# Antibody variants against a Pseudomonadaceae AMP-binding enzyme

The target is an AMP-binding enzyme from Pseudomonadaceae, possibly a single domain of it.

Target sequence: MRRIDGVQDAAVRLQGEGDEACLVGYVETRAEGAPGRVQIRRALHLSLPHYMIPSRIVLLESLPKTPSGKIDRKRLPEPA

Starting antibody Fv, numbered sequentially along each chain: VH: EVQLQQSGAELVRPGALVKLSCKASGFTSTYYGMHWVKQRPEQGLELIGWIYDPLDITIYDPKFQDKASITADTSSNTAYLQLSSLTSEDTAVYYCARVGIHYIKYWGQGTTLTVSS VL: DIKMTQSPSSMSASLGESVTITCKASRDISKYLSWYQQKPWKSPKTLIYYTDRLEDGVPSRFSGSGSGQDYSLTISSLESDDTATYYCLQLYSPLPTFGSGTKLELK

Here is the predicted structure of the unmutated complex.
Amino acid sequence: MRRIDGVQDAAVRLQGEGDEACLVGYVETRAEGAPGRVQIRRALHLSLPHYMIPSRIVLLESLPKTPSGKIDRKRLPEPA
Amino acid sequence: EVQLQQSGAELVRPGALVKLSCKASGFTSTYYGMHWVKQRPEQGLELIGWIYDPLDITIYDPKFQDKASITADTSSNTAYLQLSSLTSEDTAVYYCARVGIHYIKYWGQGTTLTVSS
Amino acid sequence: DIKMTQSPSSMSASLGESVTITCKASRDISKYLSWYQQKPWKSPKTLIYYTDRLEDGVPSRFSGSGSGQDYSLTISSLESDDTATYYCLQLYSPLPTFGSGTKLELK
């Protein structure tokens, strides 16, 4: 699925507990001129309800992968 | 015409495992944003969790995290709810529900699960 | 998670009256609240989304209001068809939560 130009891959993780739990999006972008955090959130708002949209976006050059080539969610960095 | 069609009623014994299904049809876009809701007899609605397959997100209410497994098969536009280690507390009607644009809009007809010793 | 306190738990009212059902969230949910109607043995039906927007086909005698933590559903000119249980649902946090429900009976 191609949701946003310049996004190569993405993963989402729930962070925190209770009332402070939030979604963190990890977005792999390939090149200079790729969309920023604001552009990504704006595009998601066109197609997703608010509660499914990550409150934080972490941009990465590459997402961590398992040996099989799938995204390794356990190795995703903690957002700053 | 958009429709969420759920699998038929289930009568199972304690300790068993069951997998309920919810097939979406008539939507113009691919499957997105499916929720599972539990309702015990004469009780209110409880969200079990939701899945958004395109971003590989599955979110569970903590009270169901060791009970429920939500999956989806986009090729068949079908979502699944698997319930394990069944007890009488799992006797309920289970609904699937899907977002429209910004809110939960579409509801399945419900599947009655009865756990009887 | 965000706790939704819905009141009253049940009520009786006469045809033609107006009733109000309330939901209080444990935190500000910025108007991300929907109302659902459920009749016995039926699936829930969407009435109102985003606090005050009516779903297509819902009579205008249903209305919603609120902001912050405090929200209400008002049903004016009650009809016998309004006998149902009503639920609020917050859609602000990644884990949406329902109110406990209000059972409305027409006398």
């Amino acid at each position: 699925m191609r949701r946003i130009d310049g996004v190569q891959d993405a993963a989402v993780r729930l962070q925190g507990e209770g009332d402070e739990a939030c979604l963190v999006g990890y977005v792999e972008t390939r090149a200079e001129g790729a969309p920023g955090r604001v552009q990504i959130r704006r595009a998601l708002h066109l197609s997703l309800p608010h509660y499914m949209i990550p409150s934080r976006i972490v941009l990465l050059e590459s997402l961590p992968k398992t040996p099989s080539g799938k995204i390794d969610r356990k190795r995703l960095p903690e957002p700053a | 015409e958009v429709q969420l069609q759920q699998s038929g009623a289930e009568l199972v014994r304690p300790g068993a495992l069951v997998k309920l299904s919810c097939k979406a049809s008539g939507f113009t876009s691919t499957y997105y944003g499916m929720h599972w809701v539990k309702q015990r007899p004469e009780q209110g609605l409880e969200l079990i969790g939701w899945i958004y397959d395109p971003l590989d997100i599955t979110i569970y209410d903590p009270k169901f995290q060791d009970k429920a497994s939500i999956t989806a098969d986009t090729s068949s536009n079908t979502a699944y709810l698997q319930l394990s280690s069944l007890t009488s507390e799992d006797t309920a009607v289970y609904y699937c529900a899907r977002v429209g644009i910004h809110y939960i809009k579409y509801w399945g007809q419900g599947t009655t699960l009865t756990v009887s010793s | 998670d965000i706790k939704m306190t819905q009141s009253p738990s049940s009520m009786s009212a006469s045809l033609g009256e107006s009733v109000t059902i309330t939901c209080k969230a444990s935190r500000d949910i910025s108007k991300y609240l929907s109302w659902y109607q459920q009749k016995p043995w039926k699936s829930p039906k969407t009435l109102i989304y985003y606090t005050d927007r009516l779903e297509d086909g819902v009579p205008s005698r249903f209305s919603g209001s609120g902001s912050g933590q405090d929200y209400s559903l008002t049903i004016s000119s009650l009809e016998s068809d309004d006998t149902a249980t009503y639920y609020c649902l917050q859609l602000y946090s990644p884990l949406p939560t329902f109110g406990s429900g209000t059972k409305l009976e027409l006398k």

All structures and binding outcomes here are computed predictions, not measurements.

## CDR-H2 and the residues around target Y51

The first variant, heavy-chain Y52E, replaced a CDR-H2 tyrosine that rested against target L48. It was predicted to impair binding severely, and no reliable complex emerged. A charged carboxylate is probably a poor substitute for an aromatic ring beside leucine.

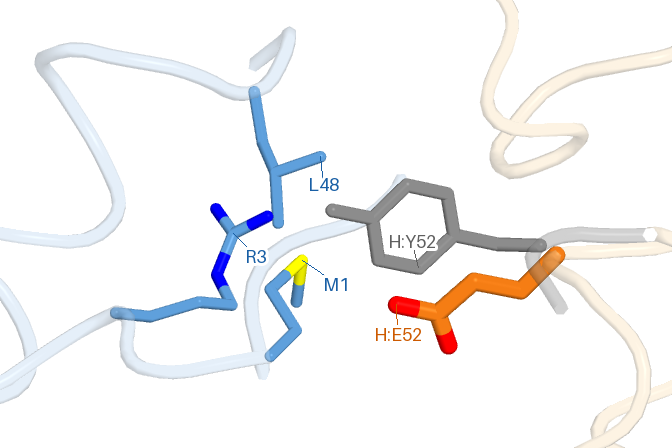
Heavy-chain Y52E, overlaid on the starting pose near target M1, R3 and L48, with the old side chain gray, the new one orange and target residues blue. Each close-up shows one of several predicted models, with close polar atoms joined by dashes; the text follows the consensus of the predictions, so the two can differ.

Heavy-chain H35I + light-chain Y92E altered a histidine hydrogen-bonded to target Y51 and a tyrosine grazing target H50 and Y51. The predicted loss was large, with no dependable pose. Isoleucine cannot make that hydrogen bond, though either mutation could be responsible.

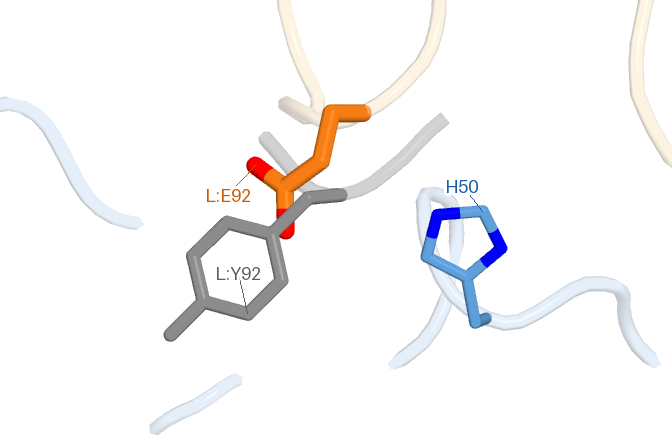
Light-chain Y92E beside target H50.

In heavy-chain Y32K + light-chain P96S, the tyrosine had no stable target contact, while the proline lay against target Y51. The calculation disfavored the pair and could not place it confidently. Serine may have offered the target's ring too little nonpolar surface, but its effect was not isolated.

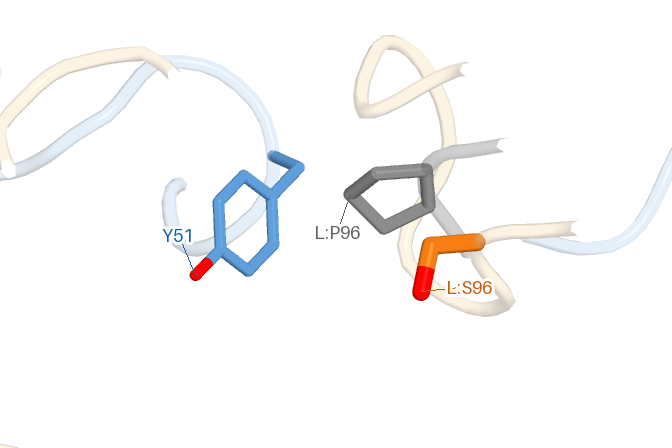
Light-chain P96S beside target Y51.

Heavy-chain D56H exchanged a CDR-H2 aspartate that lay against target R73 and formed a salt bridge with it. This was predicted to improve binding, and the variant became the current lead. The histidine hydrogen-bonded to target D9, met I71 and made a backbone hydrogen bond with R73, while light-chain R27 gained contact with target D19. With acidic D9 nearby, a ring able to donate a hydrogen bond apparently outweighed the salt bridge.

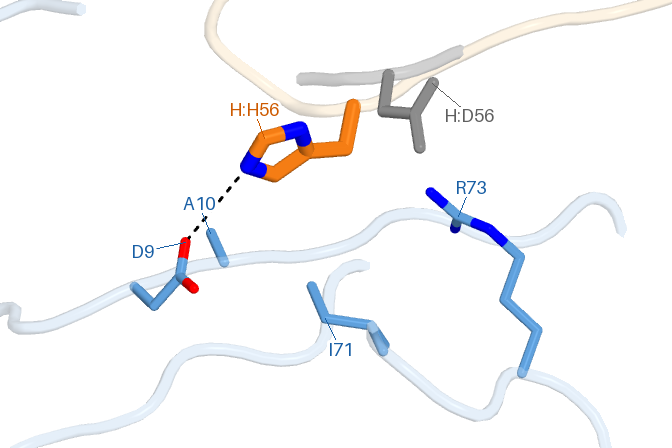
Heavy-chain D56H among target D9, A10, I71 and R73.

## The interface rim and CDR-H2

Heavy-chain Y32H + light-chain L95R changed residues in CDR-H1 and CDR-L3 that lacked persistent target contacts. A predicted gain made this the current lead. The histidine still had no steady partner, the arginine brushed target L14 and G18, and heavy-chain H35 settled against target Y51. These modest changes do not clearly explain the gain or assign it to either mutation.

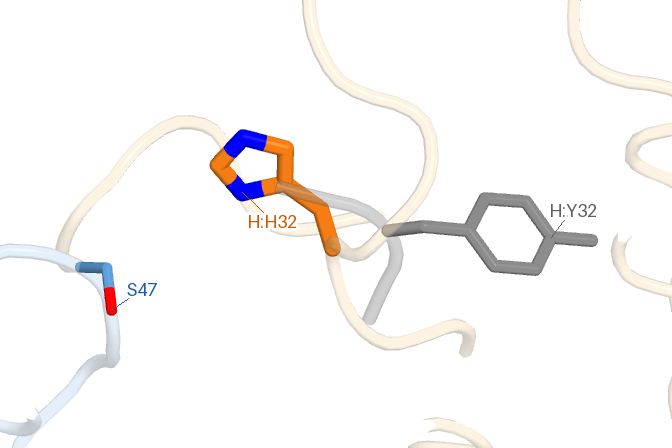
Heavy-chain Y32H near target S47.

Heavy-chain L55T + light-chain Y92M replaced a leucine that met target V12 through both packing and a backbone-to-backbone hydrogen bond, and the tyrosine skirting target H50 and Y51. The pair was strongly disfavored by the calculation and yielded no trustworthy pose. Threonine may have covered V12 poorly, or the light-chain ring may have mattered more than its faint contacts suggested.

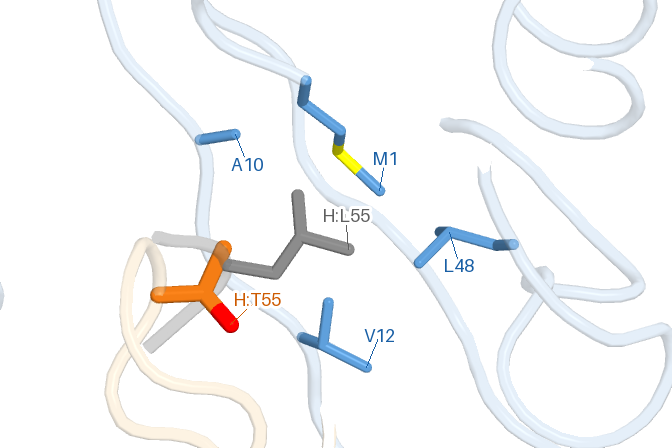
Heavy-chain L55T near target M1, A10, V12 and L48.

Heavy-chain Y52S again removed the ring lying against target L48. It was expected to reduce affinity. Serine hardly reached L48, and although heavy-chain L55 picked up target L48 and M52, it lost its backbone bond to V12. Heavy-chain H56 also lost target D9 and I71, suggesting that the tyrosine helped position the whole loop.

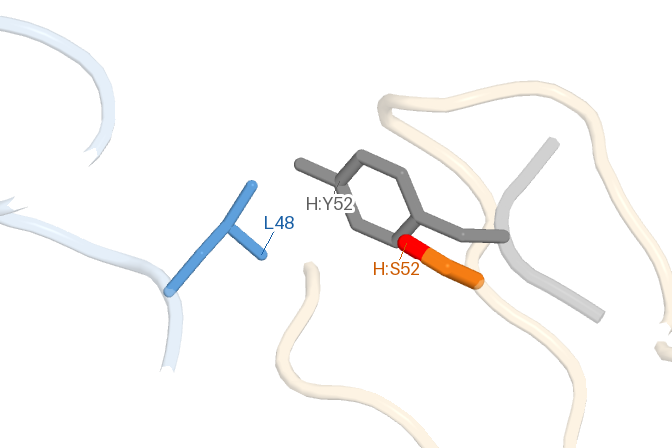
Heavy-chain Y52S beside target L48.

## The light-chain edge near target D19

Light-chain R27H + R95I removed an arginine hydrogen-bonded to the backbone of target D19 and another lightly touching target L14 and G18. The result was a predicted loss. The histidine only skimmed D19, the isoleucine had no stable contact, and heavy-chain V99 left target P49, although light-chain Y92 gained target H50. Long, positive side chains plausibly suit this acidic target loop.

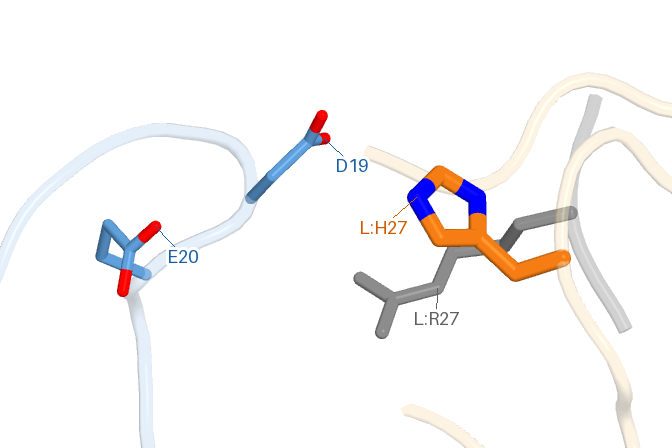
Light-chain R27H near target D19 and E20.

Light-chain R27L + P96G changed the same arginine at target D19 and the proline against target Y51. Binding was predicted to suffer greatly, and the pose was unresolved. Leucine has no side-chain hydrogen-bond donor, and glycine sheds proline's surface and rigidity, so either could have contributed.

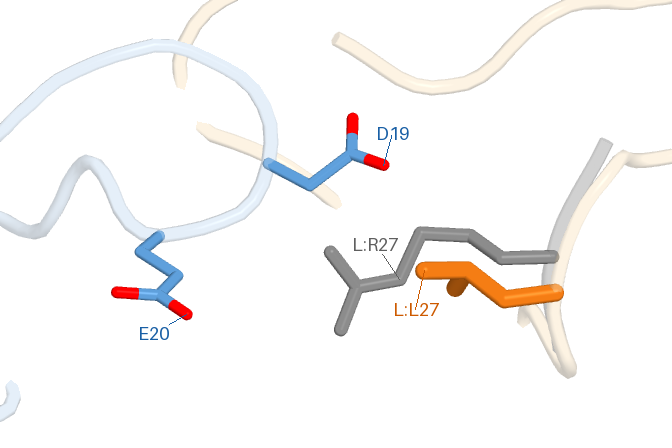
Light-chain R27L near target D19 and E20.

## The hydrophobic surface and the CDR3 loops

Heavy-chain L55W + I104H replaced the leucine at target V12 and a CDR-H3 isoleucine in marginal contact with target Y51. Predicted binding was essentially unchanged, so the current lead stayed. Tryptophan kept the backbone bond and spread over target A10, V12, L44 and L48, while the histidine remained peripheral. There seemed to be room for a large ring, but extra contact brought no net benefit in this pairing.

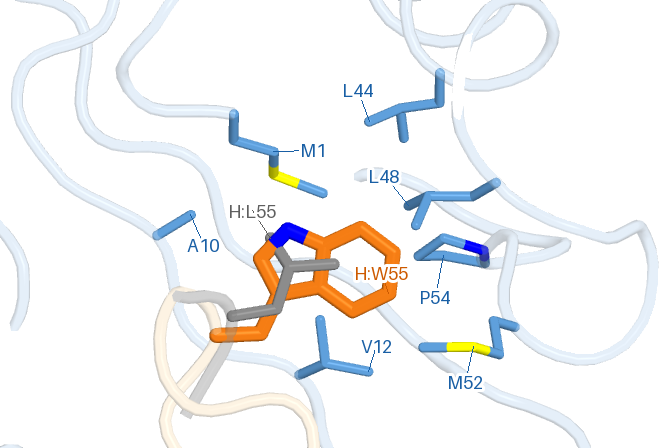
Heavy-chain L55W among target A10, V12, L44, L48 and M52.

Heavy-chain H102S + light-chain P96H altered a histidine grazing target H45, L48 and P49, along with the proline at target Y51. The pair was predicted to impair binding. Serine brushed target P49 and Y51, and the new histidine still lay against Y51. The contacts explain little, though proline may have been needed to shape CDR-L3.

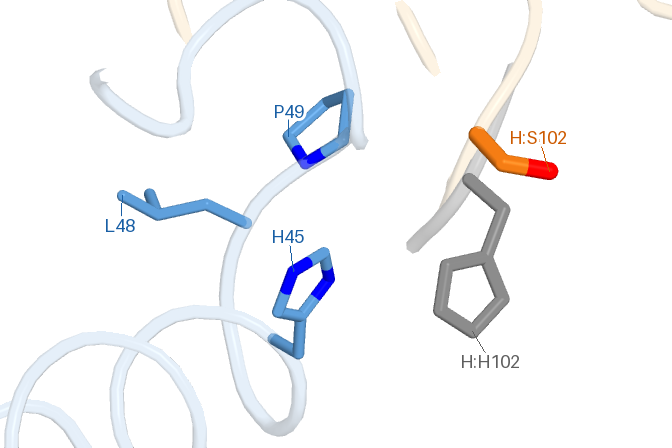
Heavy-chain H102S near target H45, L48 and P49.

Light-chain P94S replaced a CDR-L3 proline nestled against target L14 and L23. The calculation disfavored it. Serine retained L23 but lost L14, and heavy-chain H35 no longer packed against target Y51. Despite new contacts elsewhere, a small polar residue probably fitted these leucines less well than a rigid, nonpolar ring.

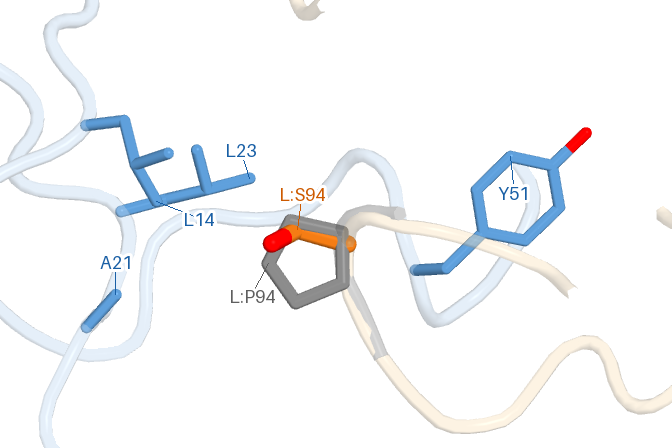
Light-chain P94S near target L14, A21, L23 and Y51.

Heavy-chain Y52K + I101V changed the tyrosine at target L48 and an isoleucine lightly touching target L46 through P49. A large predicted loss followed. Lysine met target M52 instead of L48, valine only brushed L48 and P49, and heavy-chain I57 lost target L23. The valine's share is unknown, but the result fitted the apparent need for a ring at heavy-chain position 52.

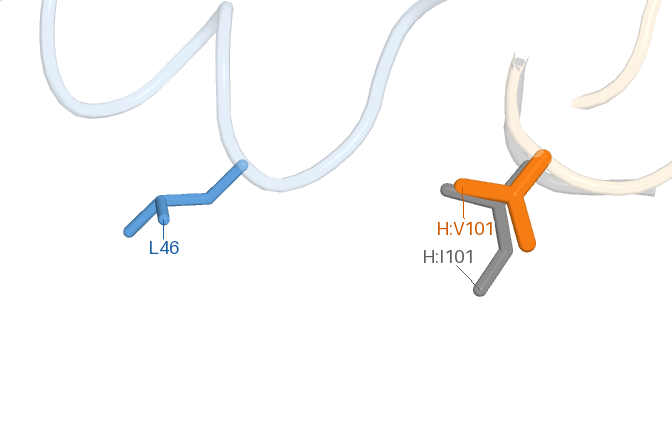
Heavy-chain I101V near target L46.

Light-chain S93F + P96Y put aromatic rings in place of a serine grazing target Y51 and the proline resting against it. This was expected to reduce affinity sharply. Phenylalanine barely reached Y51, the new tyrosine made no lasting target contact, and heavy-chain I57 lost target L23. The added bulk may have distorted CDR-L3.

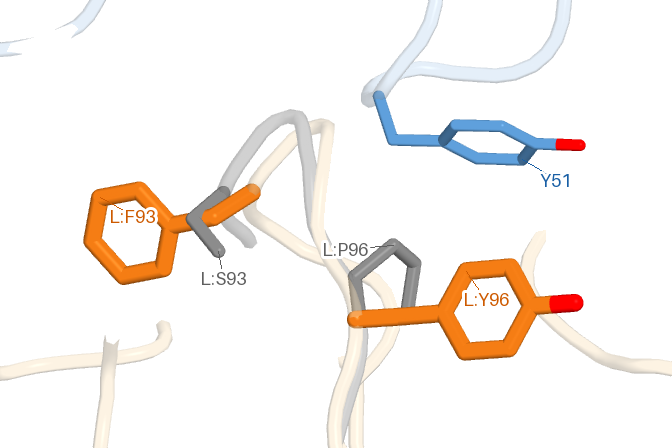
Light-chain S93F + P96Y around target Y51.

## The heavy-chain loops along target D9 to L14

Heavy-chain I57V + I101T trimmed an isoleucine contacting target V12 and L23 and the one skirting target L46 through P49. The calculation favored the pair, which became the current lead. Valine kept V12, and threonine lightly touched L48 and P49. Heavy-chain Y52 gained target M1, heavy-chain I59 gained target L23, and light-chain R95 closed against target L14. Smaller side chains may have let their neighbors settle closer, though neither mutation was tested alone.

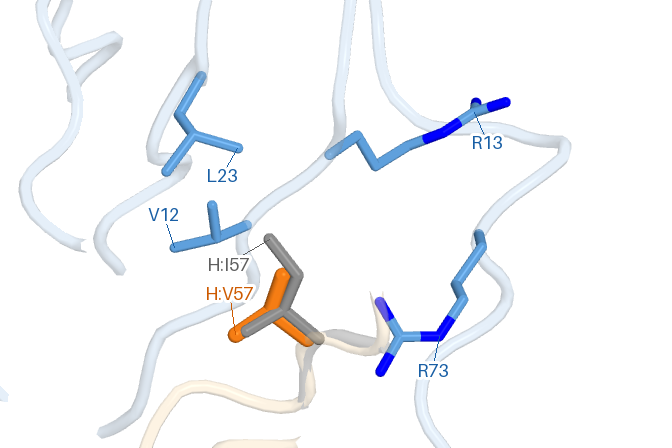
Heavy-chain I57V near target V12, R13, L23 and R73.

Heavy-chain H56G removed the side chain that hydrogen-bonded to target D9 and lay against A11 and I71. It was predicted to impair binding. Only the backbone bond with target R73 survived at this position, and light-chain R27 lost its bond to target D19. This supported a direct contribution from the histidine ring.

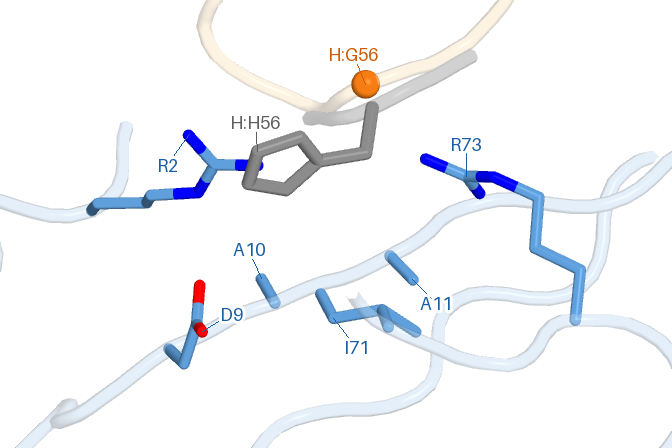
Heavy-chain H56G near target D9, A11, I71 and R73.

## The resulting design and the target's preferences

The best design carried heavy-chain Y32H + D56H + I57V + I101T and light-chain L95R. It was predicted to bind far better than the starting antibody, with moderate confidence in the modelled interface.

Its sequence: VH: EVQLQQSGAELVRPGALVKLSCKASGFTSTYHGMHWVKQRPEQGLELIGWIYDPLHVTIYDPKFQDKASITADTSSNTAYLQLSSLTSEDTAVYYCARVGTHYIKYWGQGTTLTVSS VL: DIKMTQSPSSMSASLGESVTITCKASRDISKYLSWYQQKPWKSPKTLIYYTDRLEDGVPSRFSGSGSGQDYSLTISSLESDDTATYYCLQLYSPRPTFGSGTKLELK

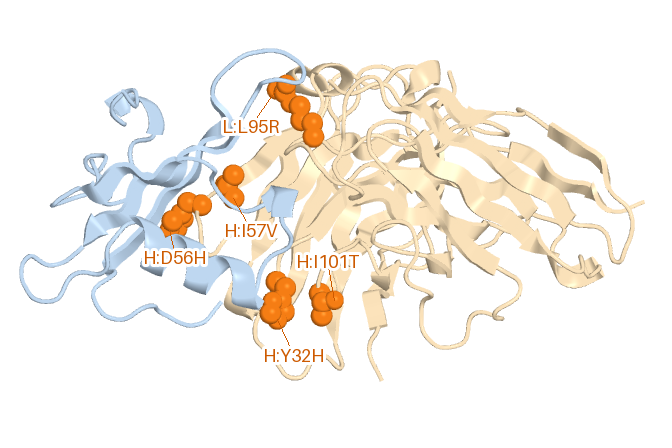
The final complex, with the target pale blue, the antibody pale orange and mutated side chains as orange spheres.

The predictions favor nonpolar cover for the target's hydrophobic surface. Heavy-chain W50 covered target L23, Y51 and M52, and heavy-chain Y52 covered M1 and L48. Heavy-chain L55, V57 and I59, with light-chain P94, met target V12, L14 and L23. Target Y51 was held by a hydrogen bond from heavy-chain H35 and by light-chain L91 and P96.

At the polar edges, the predictions favor histidine over aspartate or glycine at heavy-chain position 56, facing target D9 and I71. They also appear to favor arginine at light-chain position 27, which reached target D19 and formed a salt bridge with E20.

They argue against small or charged residues at heavy-chain position 52 and serine at light-chain position 94. Every variant replacing light-chain R27, Y92 or P96 also brought a predicted loss, although each carried another mutation. Bulk alone earned no predicted gain, whereas modest trimming at heavy-chain positions 57 and 101 together was favored.